Mutations in a minibinder against Streptomyces DNA primase

The starting design was a 67-residue minibinder that laid two helices against a DNA primase from Streptomyces. All structures and binding effects described here were predicted by computation, and none was measured in a laboratory.

Target sequence, possibly a single domain of the primase: MEPVNTRNPTAAARAYLALEWPLTVGHRYRPKQGCTCGRTTCPIPGAHPVPHGSSLDESSLTAALESAPGAGLIAHTERFDAVIVPRQVGMAAMALLDRDTPIPCLIAAPDTYVLLVLPATGRYAAVNASVEVRTGQDGWIALPPSRGARWDNPPWIEGTTEPRKLINGDEIRCTLSRCFAVIQTGSQR

Starting binder sequence: GVEERIEELYAEIFRLLDQIGEASDAIQASLDDPEHRLSPDEFDGSEKAFRDAKSALGDALIALANV

In silico complex, binder last:
């Protein structure tokens, strides 16, 4: 049960702006024509930024989303760092973390988890070559309802519109290391 | 040895978590299906069941870490 409707682009965008996240509109996924980025086999159709896009205020963002069906909703990594891991690693890590240190996390195409931590701290979670960290104004993630993006732990406390607190990326380092170790050993079997 | 069996249990639980995630993907995708069959209560019940299952498996992982 979520008081924020993350399946409606305008409602989701408004809620993310209330978190003070810088937002822009990305490429569009078009069912018959594919992604507006022009790549023949775009791995993340619609779910990535257009070049030189600027952060938009609420009225501009609403207008852009209404005029561009299938457009991705993009946040720049200024109010958080994004720690991006393989989906299986992220699922396991969150199963371990959710009891004591739940953090916002989302499932993203192609086959990744995005864990949100305090700004400038994602580097402390870079425990494996498969971890990608996005940070600062040039980093970005696609937010639900962008194609291929879905919240596991939304950025609000369950059943409320109150922001979920972020933690230092260092606090998830050991959990991630263990998950990578188990999964990589298991895949060799 | 005992360590190998615990590691195998961790790997199996991680595989179950992955399968739960795939089932959750299927339920989410059904919301966009013109033939969507789930009522709001059924959808909420399924999502709660997936959260509860993930939580139970997380508990098992934590317990096994103490062995």
């Amino acid at each position: 049960m979520e008081p924020v409707n993350t399946r409606n682009p305008t409602a989701a965008a408004r809620a993310y702006l209330a978190l003070e996240w810088p937002l822009t509109v990305g490429h569009r996924y078009r069912p018959k024509q594919g992604c507006t980025c022009g790549r023949t086999t775009c791995p993340i159709p619609g779910a990535h930024p257009v070049p030189h896009g600027s952060s938009l205020d609420e009225s501009s963002l609403t207008a852009a989303l209404e005029s561009a069906p299938g457009a991705g909703l993009i946040a720049h990594t200024e109010r958080f760092d994004a720690v991006i891991v393989p989906r299986q690693v992220g699922m396991a890590a969150m199963a371990l973390l959710d009891r004591d240190t739940p953090i916002p996390c989302l499932i993203a195409a192609p086959d990744t988890y995005v864990l949100l931590v305090l700004p400038a701290t994602g580097r402390y979670a870079a425990v494996n070559a498969s971890v990608e960290v996005r940070t600062g104004q040039d980093g970005w993630i696609a937010l639900p309802p962008s194609r291929g993006a879905r919240w596991d732990n939304p950025p609000w406390i369950e059943g409320t519109t109150e922001p979920r607190k972020l933690i230092n990326g260092d606090e998830i380092r050991c959990t991630l290391s263990r998950c990578f170790a188990v999964i990589q050993t298991g895949s060799q079997r | 040895g005992v360590e190998e069996r615990i590691e195998e249990l961790y790997a199996e639980i991680f595989r179950l978590l992955d399968q739960i995630g795939e089932a959750s993907d299927a339920i989410q995708a059904s919301l966009d299906d013109p033939e969507h069959r789930l009522s709001p209560d059924e959808f909420d019940g399924s999502e709660k069941a997936f959260r509860d299952a993930k939580s139970a498996l997380g508990d098992a992982l934590i317990a096994l870490a103490n062995v």

The binder's first helix supplied most of the interface. Its Tyr10, Phe14 and Leu17 covered a largely nonpolar patch on the target's helices that included Ala92, Ala95, Val182 and Ile183. Farther along, its Ser24, Asp25 and Asp32 met a basic region formed by target Arg87, Arg150 and Arg7. On the second helix, Lys54 and Asp59 paired with target Asp152 and Arg99, while Leu61 rested on target Leu96. Each trial was made from the best design so far, called the working design, and compared with it.

Trial 1 changed binder Asp25 to Glu and Leu31 to Val, both in the first helix. Asp25 had formed salt bridges with target Arg87 and Arg150, and Leu31 had leaned on target Arg7. The mutations rendered the binder much less potent in predicted binding and were dropped. The variant could not be placed reliably, so its contacts were unknown, though the longer glutamate may have fitted poorly between the arginines.

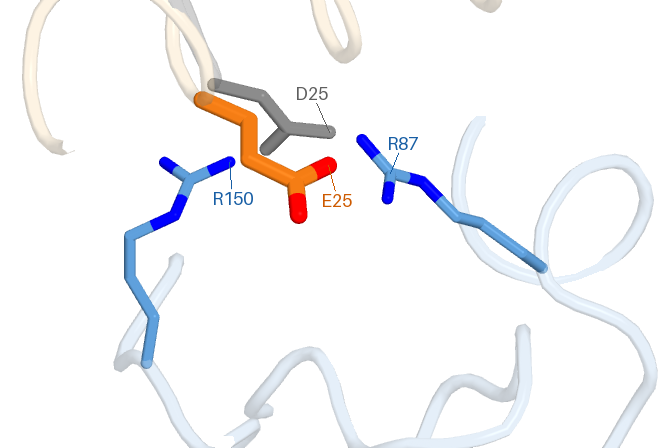
Binder Asp25 to Glu, laid onto the earlier pose, with the old side chain gray, the new one orange, and target Arg87 and Arg150 blue. Only one of the repeated predictions is pictured each time, with dashes for its possible hydrogen bonds; the description keeps to bonds found in a majority of the models.

Trial 2 changed binder Tyr10 to Gln and Phe14 to Leu. The tyrosine had touched target Arg178 and Val182, and the phenylalanine had sat among target Ala92, Cys179, Val182 and Ile183. The modelled interface was far less stable, and the working design stood. Gln10 kept only target Val182, and Leu14 met target Gln88 and Val182. Losing both rings probably left the nonpolar patch poorly covered.

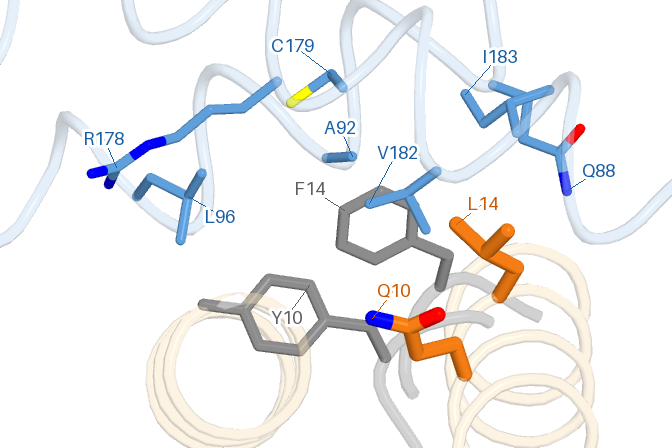
Binder Phe14 to Leu and Tyr10 to Gln, with target Gln88, Ala92, Arg178, Val182 and Ile183.

Trial 3 changed binder Phe14 to Ala, Ser24 to Arg and Asp59 to Gly. Phe14 had occupied the nonpolar patch, Ser24 had hydrogen-bonded to target Arg150, and Asp59 had paired with target Arg99. The complex was predicted to be looser, and the mutations were discarded. Arg24 found a salt bridge to target Asp152, but Ala14 reached only target Ile183 and Gly59 hardly met the target. New charge pairs apparently did not repay the lost contacts.

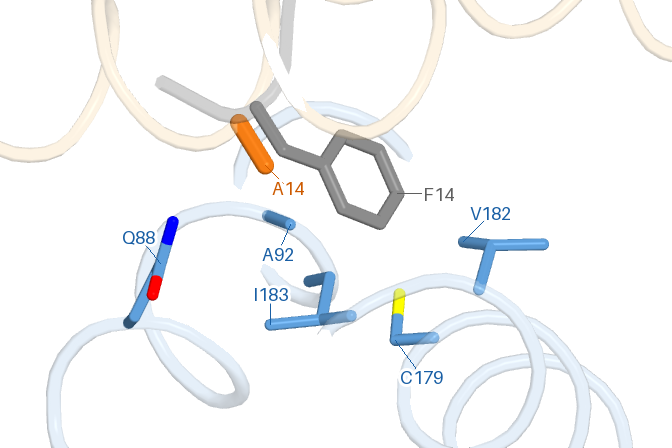
Binder Phe14 to Ala, with target Ala92, Cys179, Val182 and Ile183.

Trial 4 changed binder Tyr10 to Leu, Arg15 to His and Leu17 to Met. Tyr10 had lain against target Arg178 and Val182, Arg15 had grazed target Gln88, and Leu17 had rested on target Ala95. With these mutations the binder was expected to bind much worse, so none was kept. No dependable pose emerged to explain the loss.

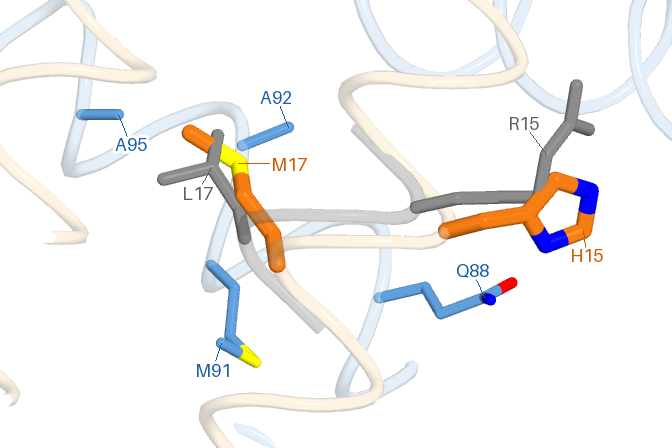
Binder Leu17 to Met and Arg15 to His, with target Gln88, Met91, Ala92 and Ala95.

Trial 5 changed binder Phe14 to Leu, Arg15 to Tyr and Leu17 to Phe, residues that had respectively covered the nonpolar patch, brushed target Gln88 and touched target Ala95. Predicted binding deteriorated sharply, and the working design stayed. The variant's placement was again uncertain. Moving the ring one helical turn along may not have replaced the original packing, but the three effects could not be separated.

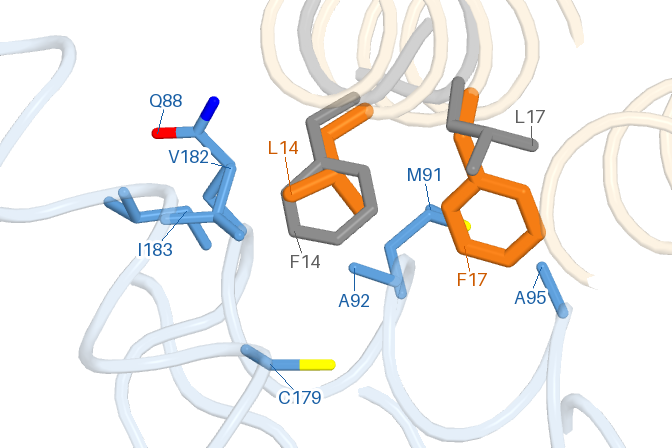
Binder Phe14 to Leu and Leu17 to Phe, laid onto the earlier pose, with target Met91, Ala92, Ala95, Val182 and Ile183.

Trial 6 changed binder Glu22 to Asp and Asp32 to Gly in the first helix. Glu22 had scarcely reached target Arg87, whereas Asp32 had formed a salt bridge with target Arg7. The pair made the binder less potent in predicted binding and was set aside. Asp22 skimmed target Arg150, Gly32 held no lasting contact, and the binder shifted, taking its Phe14 off target Cys179 and Val182. Losing a charge and adding a flexible glycine may have loosened the end of the helix.

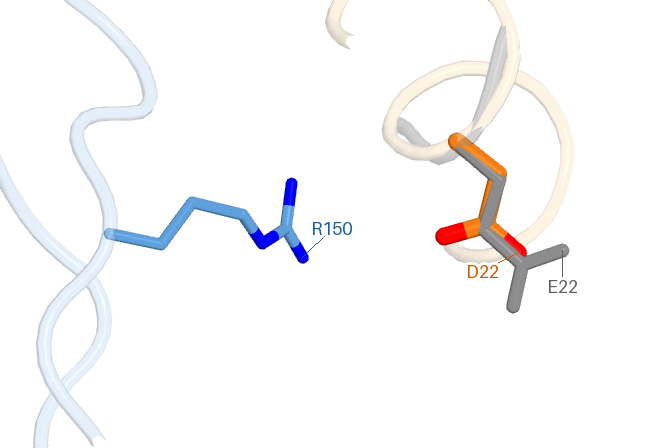
Binder Glu22 to Asp beside target Arg150, with the old binder laid onto the new pose.

Trial 7 changed binder Tyr10 to Gln, Phe14 to Leu and Asp25 to Thr, replacing both rings over target Val182 and the acid between target Arg87 and Arg150. The computed interface was less stable, and nothing was carried forward. In a shifted pose, Gln10 only grazed target Val182, Leu14 met target Gln88 and Ile183, and Thr25 hydrogen-bonded to target Arg150. The loss was milder than in trial 2, suggesting that threonine helped the binder settle differently once the rings were gone.

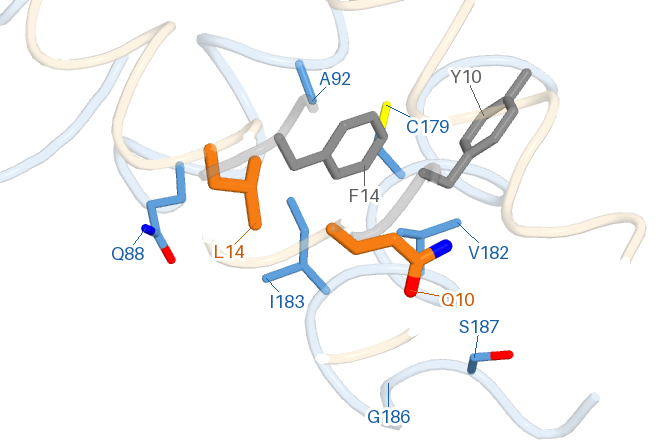
Binder Phe14 to Leu and Tyr10 to Gln, with target Gln88, Ala92, Val182 and Ile183.

Trial 8 changed binder Ser55 to Gln and Ala65 to Met in the second helix. Ser55 had lightly touched target Arg99, and Ala65 had lacked a regular partner. The modelled complex was looser than with the working design, which was retained. Gln55 made no steady contact, while Met65 reached target Leu96, Arg178 and Val182. Binder Tyr10 lost target Arg178, so the methionine may have competed for surface already in use.

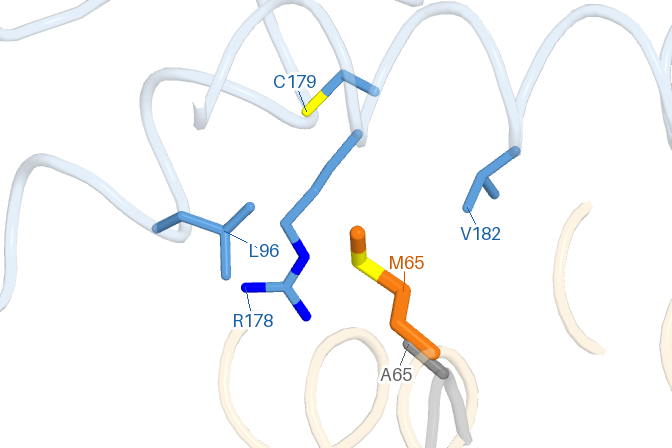
Binder Ala65 to Met near target Leu96, Arg178 and Val182, with the old binder laid onto the new pose.

Trial 9 changed binder Glu7 to Asp and Asp59 to Lys. Glu7, early in the first helix, had touched target Thr185, and Asp59 had paired with target Arg99. The variant was expected to bind about equally well and was not adopted. Asp7 formed a salt bridge with target Arg178, while Lys59 lay against the like-charged target Arg99. A gain may have cancelled a loss, or neither position mattered much.

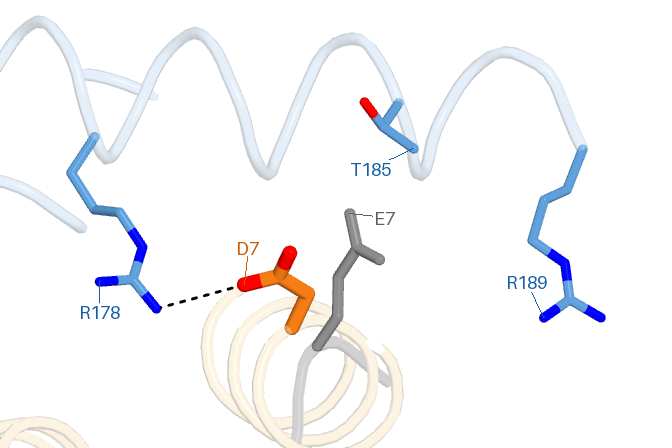
Binder Glu7 to Asp, with target Arg178, Thr185 and Arg189.

Trial 10 changed binder Tyr10 to Thr and Gln28 to Phe, toward opposite ends of the first helix. Tyr10 had contacted target Arg178 and Val182, and Gln28 had lain on target Arg150. Predicted binding improved, and both mutations entered the working design. Thr10 kept target Val182, and Phe28 rested on target Arg150. Binder Arg51 gained a salt bridge to target Asp152 and a hydrogen bond to its backbone, and binder Lys54 reached target Met91. An aromatic ring can pair favorably with arginine, which may have helped, but neither mutation was tried alone.

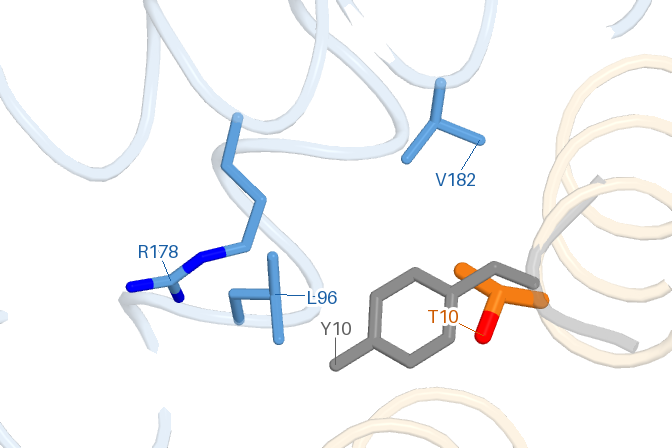
Binder Tyr10 to Thr, with target Leu96, Arg178 and Val182.

Trial 11 changed binder Leu17 to Phe and Phe28 back to Gln. The old residues had rested on target Ala95 and Arg150, respectively. This rendered the binder far less potent in predicted binding, and the pair was dropped. Phe17 spread over target Met91, Ala92 and Ala95, and Gln28 stayed on target Arg150, but binder Arg51 lost its hold on target Asp152. The bulkier residue 17 may have been awkward in this pose, or the ring at 28 was missed.

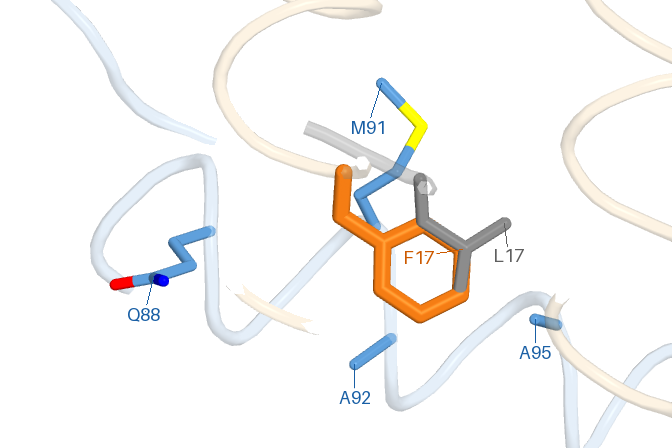
Binder Leu17 to Phe, with target Gln88, Met91, Ala92 and Ala95.

Trial 12 changed binder Thr10 back to Tyr and Phe28 to Arg, where the old side chains had touched target Val182 and Arg150. The predicted interface was much less stable, leaving the working design in place. Tyr10 regained target Arg178, but Arg28 put a positive charge against target Arg150, which lost its hydrogen bond to binder Ser24. Repulsion was a likely contributor.

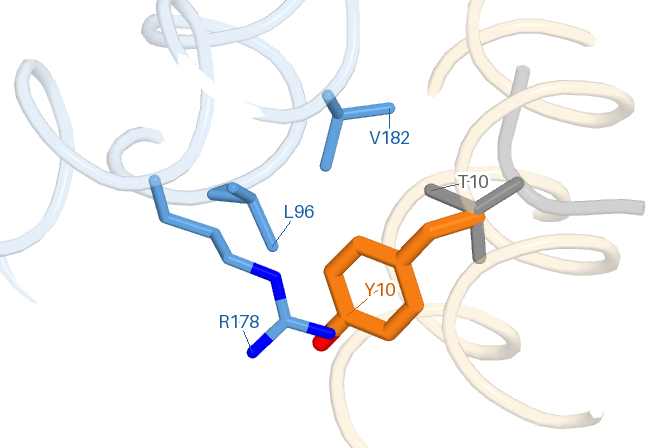
Binder Thr10 to Tyr, with target Leu96, Arg178 and Val182.

Trial 13 changed binder Phe14 to Leu, Leu31 to Glu and, in the second helix, Ile62 to Glu. These had contacted the nonpolar patch, target Arg7 and target Arg99, respectively. The complex was computed to be looser, and the mutations were not kept. Glu31 and Glu62 made salt bridges with target Arg7 and Arg178, but Leu14 fell short of target Ala92 and Cys179. As in trial 3, added charge pairs seemed a poor trade for nonpolar packing.

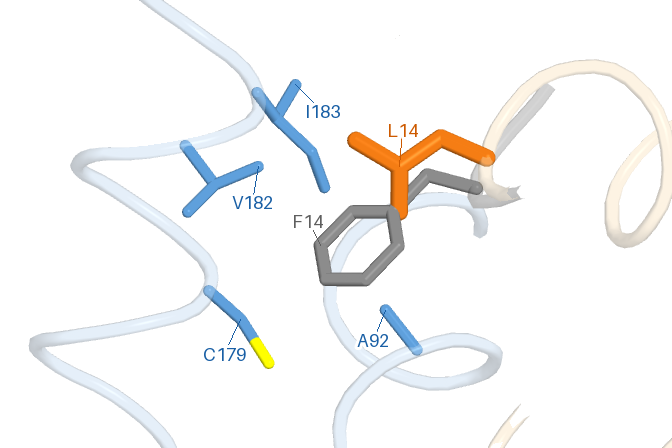
Binder Phe14 to Leu, with target Ala92, Cys179, Val182 and Ile183.

Trial 14 changed binder Leu17 to Phe, Phe28 to Gln and Pro34 to Glu. The first two had touched target Ala95 and Arg150, while Pro34, in the connecting loop, had no steady partner. The variant was expected to bind far worse and was discarded. Phe17 again covered target Met91, Ala92 and Ala95, Gln28 only skimmed target Arg150, and Glu34 stayed unengaged. The loop mutation apparently did little to offset the pair from trial 11.

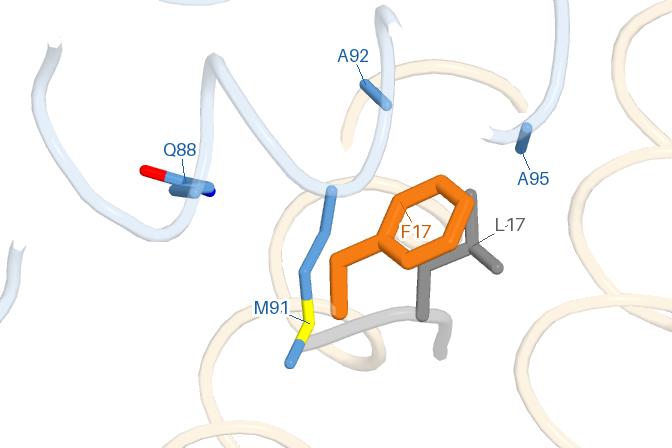
Binder Leu17 to Phe, with target Gln88, Met91, Ala92 and Ala95.

Trial 15 changed binder Phe14 to Trp and Arg51 to Asn. Phe14 had sat in the nonpolar patch, and Arg51, in the second helix, had held target Asp152. Computed binding deteriorated greatly, and the working design stood. The variant had no trustworthy pose. Tryptophan may have been too large for the patch, and the neutral asparagine could not have kept the salt bridge.

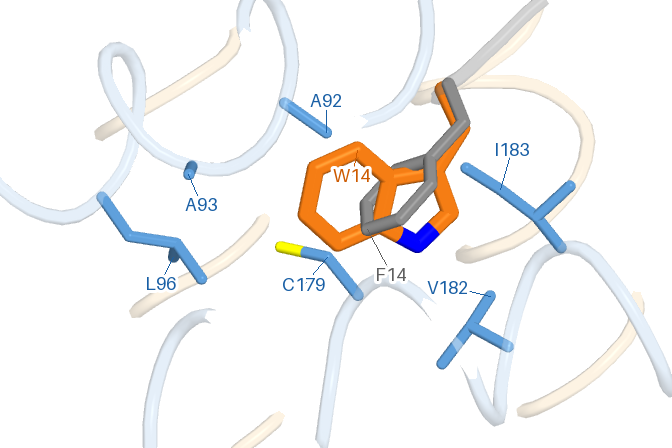
Binder Phe14 to Trp, with target Ala92, Leu96, Cys179, Val182 and Ile183.

Trial 16 changed binder Phe14 to Leu, Asp18 to Glu and Phe28 to Leu, first-helix residues that had met the nonpolar patch, target Gln88 and target Arg150. The set left the binder much less potent in predicted binding and was dropped. The pose moved, with Leu14 holding only target Ile183, Glu18 brushing target Met91 and Leu28 brushing target Arg7. Removing both rings probably weakened the helix's hold in two separate places.

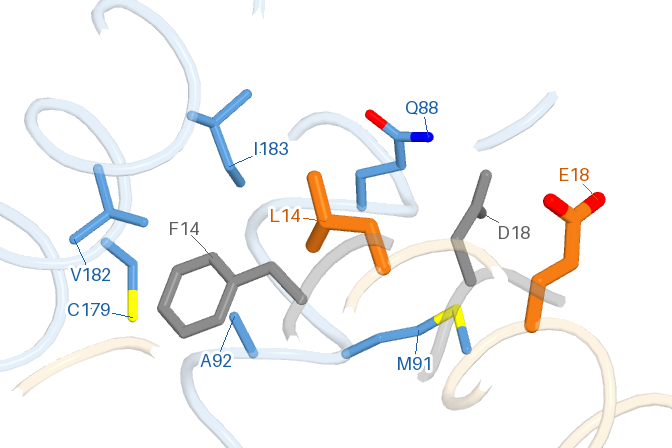
Binder Phe14 to Leu and Asp18 to Glu, with target Gln88, Met91, Ala92, Val182 and Ile183.

Trial 17 changed binder Phe28 to Arg and Ile62 to Glu, residues that had leaned on target Arg150 and Arg99. The modelled interface was far less stable, and neither mutation was retained. Glu62 formed a salt bridge with target Arg99, but Arg28 sat near target Arg7 and Arg150, and binder Arg51 let go of target Asp152. Together with trial 12, this suggested that the basic region resisted a positive charge at binder position 28.

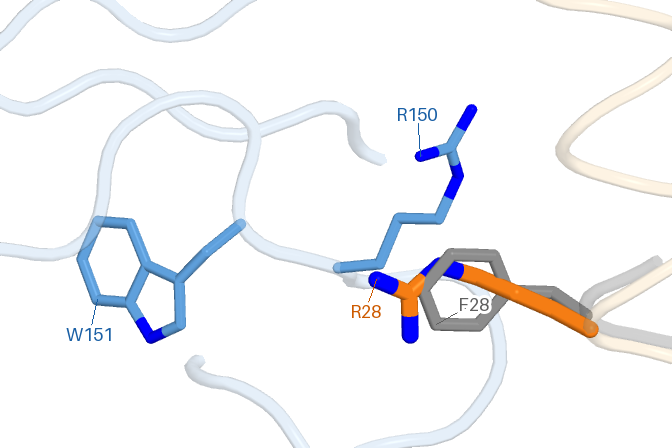
Binder Phe28 to Arg, with target Arg150 and Trp151.

Trial 18 changed binder Leu17 to Phe, Phe28 to Gln and Ser46 to Gln. Leu17 and Phe28 had rested on target Ala95 and Arg150, and Ser46, in the second helix, had made no lasting contact. The complex was predicted to be much tighter, and the variant became the working design. The binder took a new pose, with Phe17 on target Gln88, Ala92 and Ile183 and Gln28 on target Gly148. Binder Phe14 left target Ala92 and Cys179 and reached target Gly186, while binder Ile20 met target Met91. Phe17 thus seemed to take over part of Phe14's role. Only Ser46 to Gln separated this variant from trial 11, yet Gln46 had no steady contact either, so the contacts did not explain its effect.

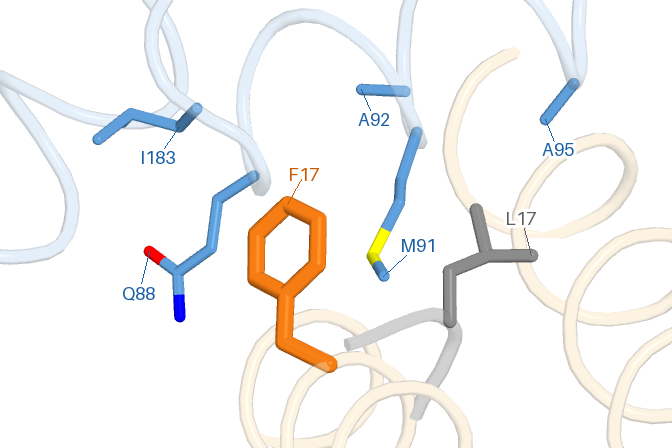
Binder Leu17 to Phe, with target Gln88, Met91, Ala92, Ala95 and Ile183.

The design from trial 18 was the best overall, with far better predicted binding than the start and a confidently modelled interface. It carried Tyr10 to Thr, Leu17 to Phe and Ser46 to Gln, position 28 having returned to glutamine.

Final binder sequence: GVEERIEELTAEIFRLFDQIGEASDAIQASLDDPEHRLSPDEFDGQEKAFRDAKSALGDALIALANV

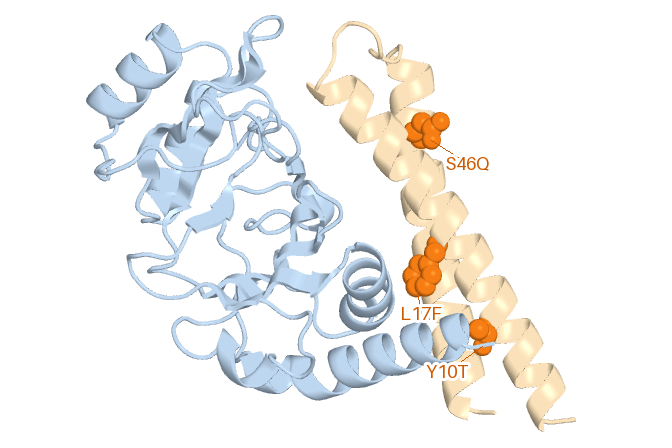
The whole final complex, with the target pale blue, the binder pale orange and the side chains that differ from the start as orange spheres.

Overall, the predictions favored thorough nonpolar coverage of the target from Met91 to Leu96 and around Val182 and Ile183. In the best design this came from binder Phe14, Phe17 and Ile20, backed by Leu57, Leu61, Ile62 and Leu64. Around that core they favored complementary charges, with binder Asp25, Asp33 and Asp59 facing target Arg87, Arg147 and Arg99, and binder Lys54 facing target Asp98 and Asp152. Target Arg150 took hydrogen bonds from binder Ser24 and nonpolar contact from binder Ile27 and Leu31, while binder Asp32 hydrogen-bonded to the neighboring target loop.

The predictions disfavored every variant that replaced binder Phe14, whether with a smaller or a larger residue, every one that replaced Asp25, and both that put arginine at position 28, although each carried other mutations too. They did not reward extra salt bridges gained while core packing was lost. Phenylalanine at binder position 17 was favored only alongside Gln46 and the shifted pose, so those two residues are best kept together.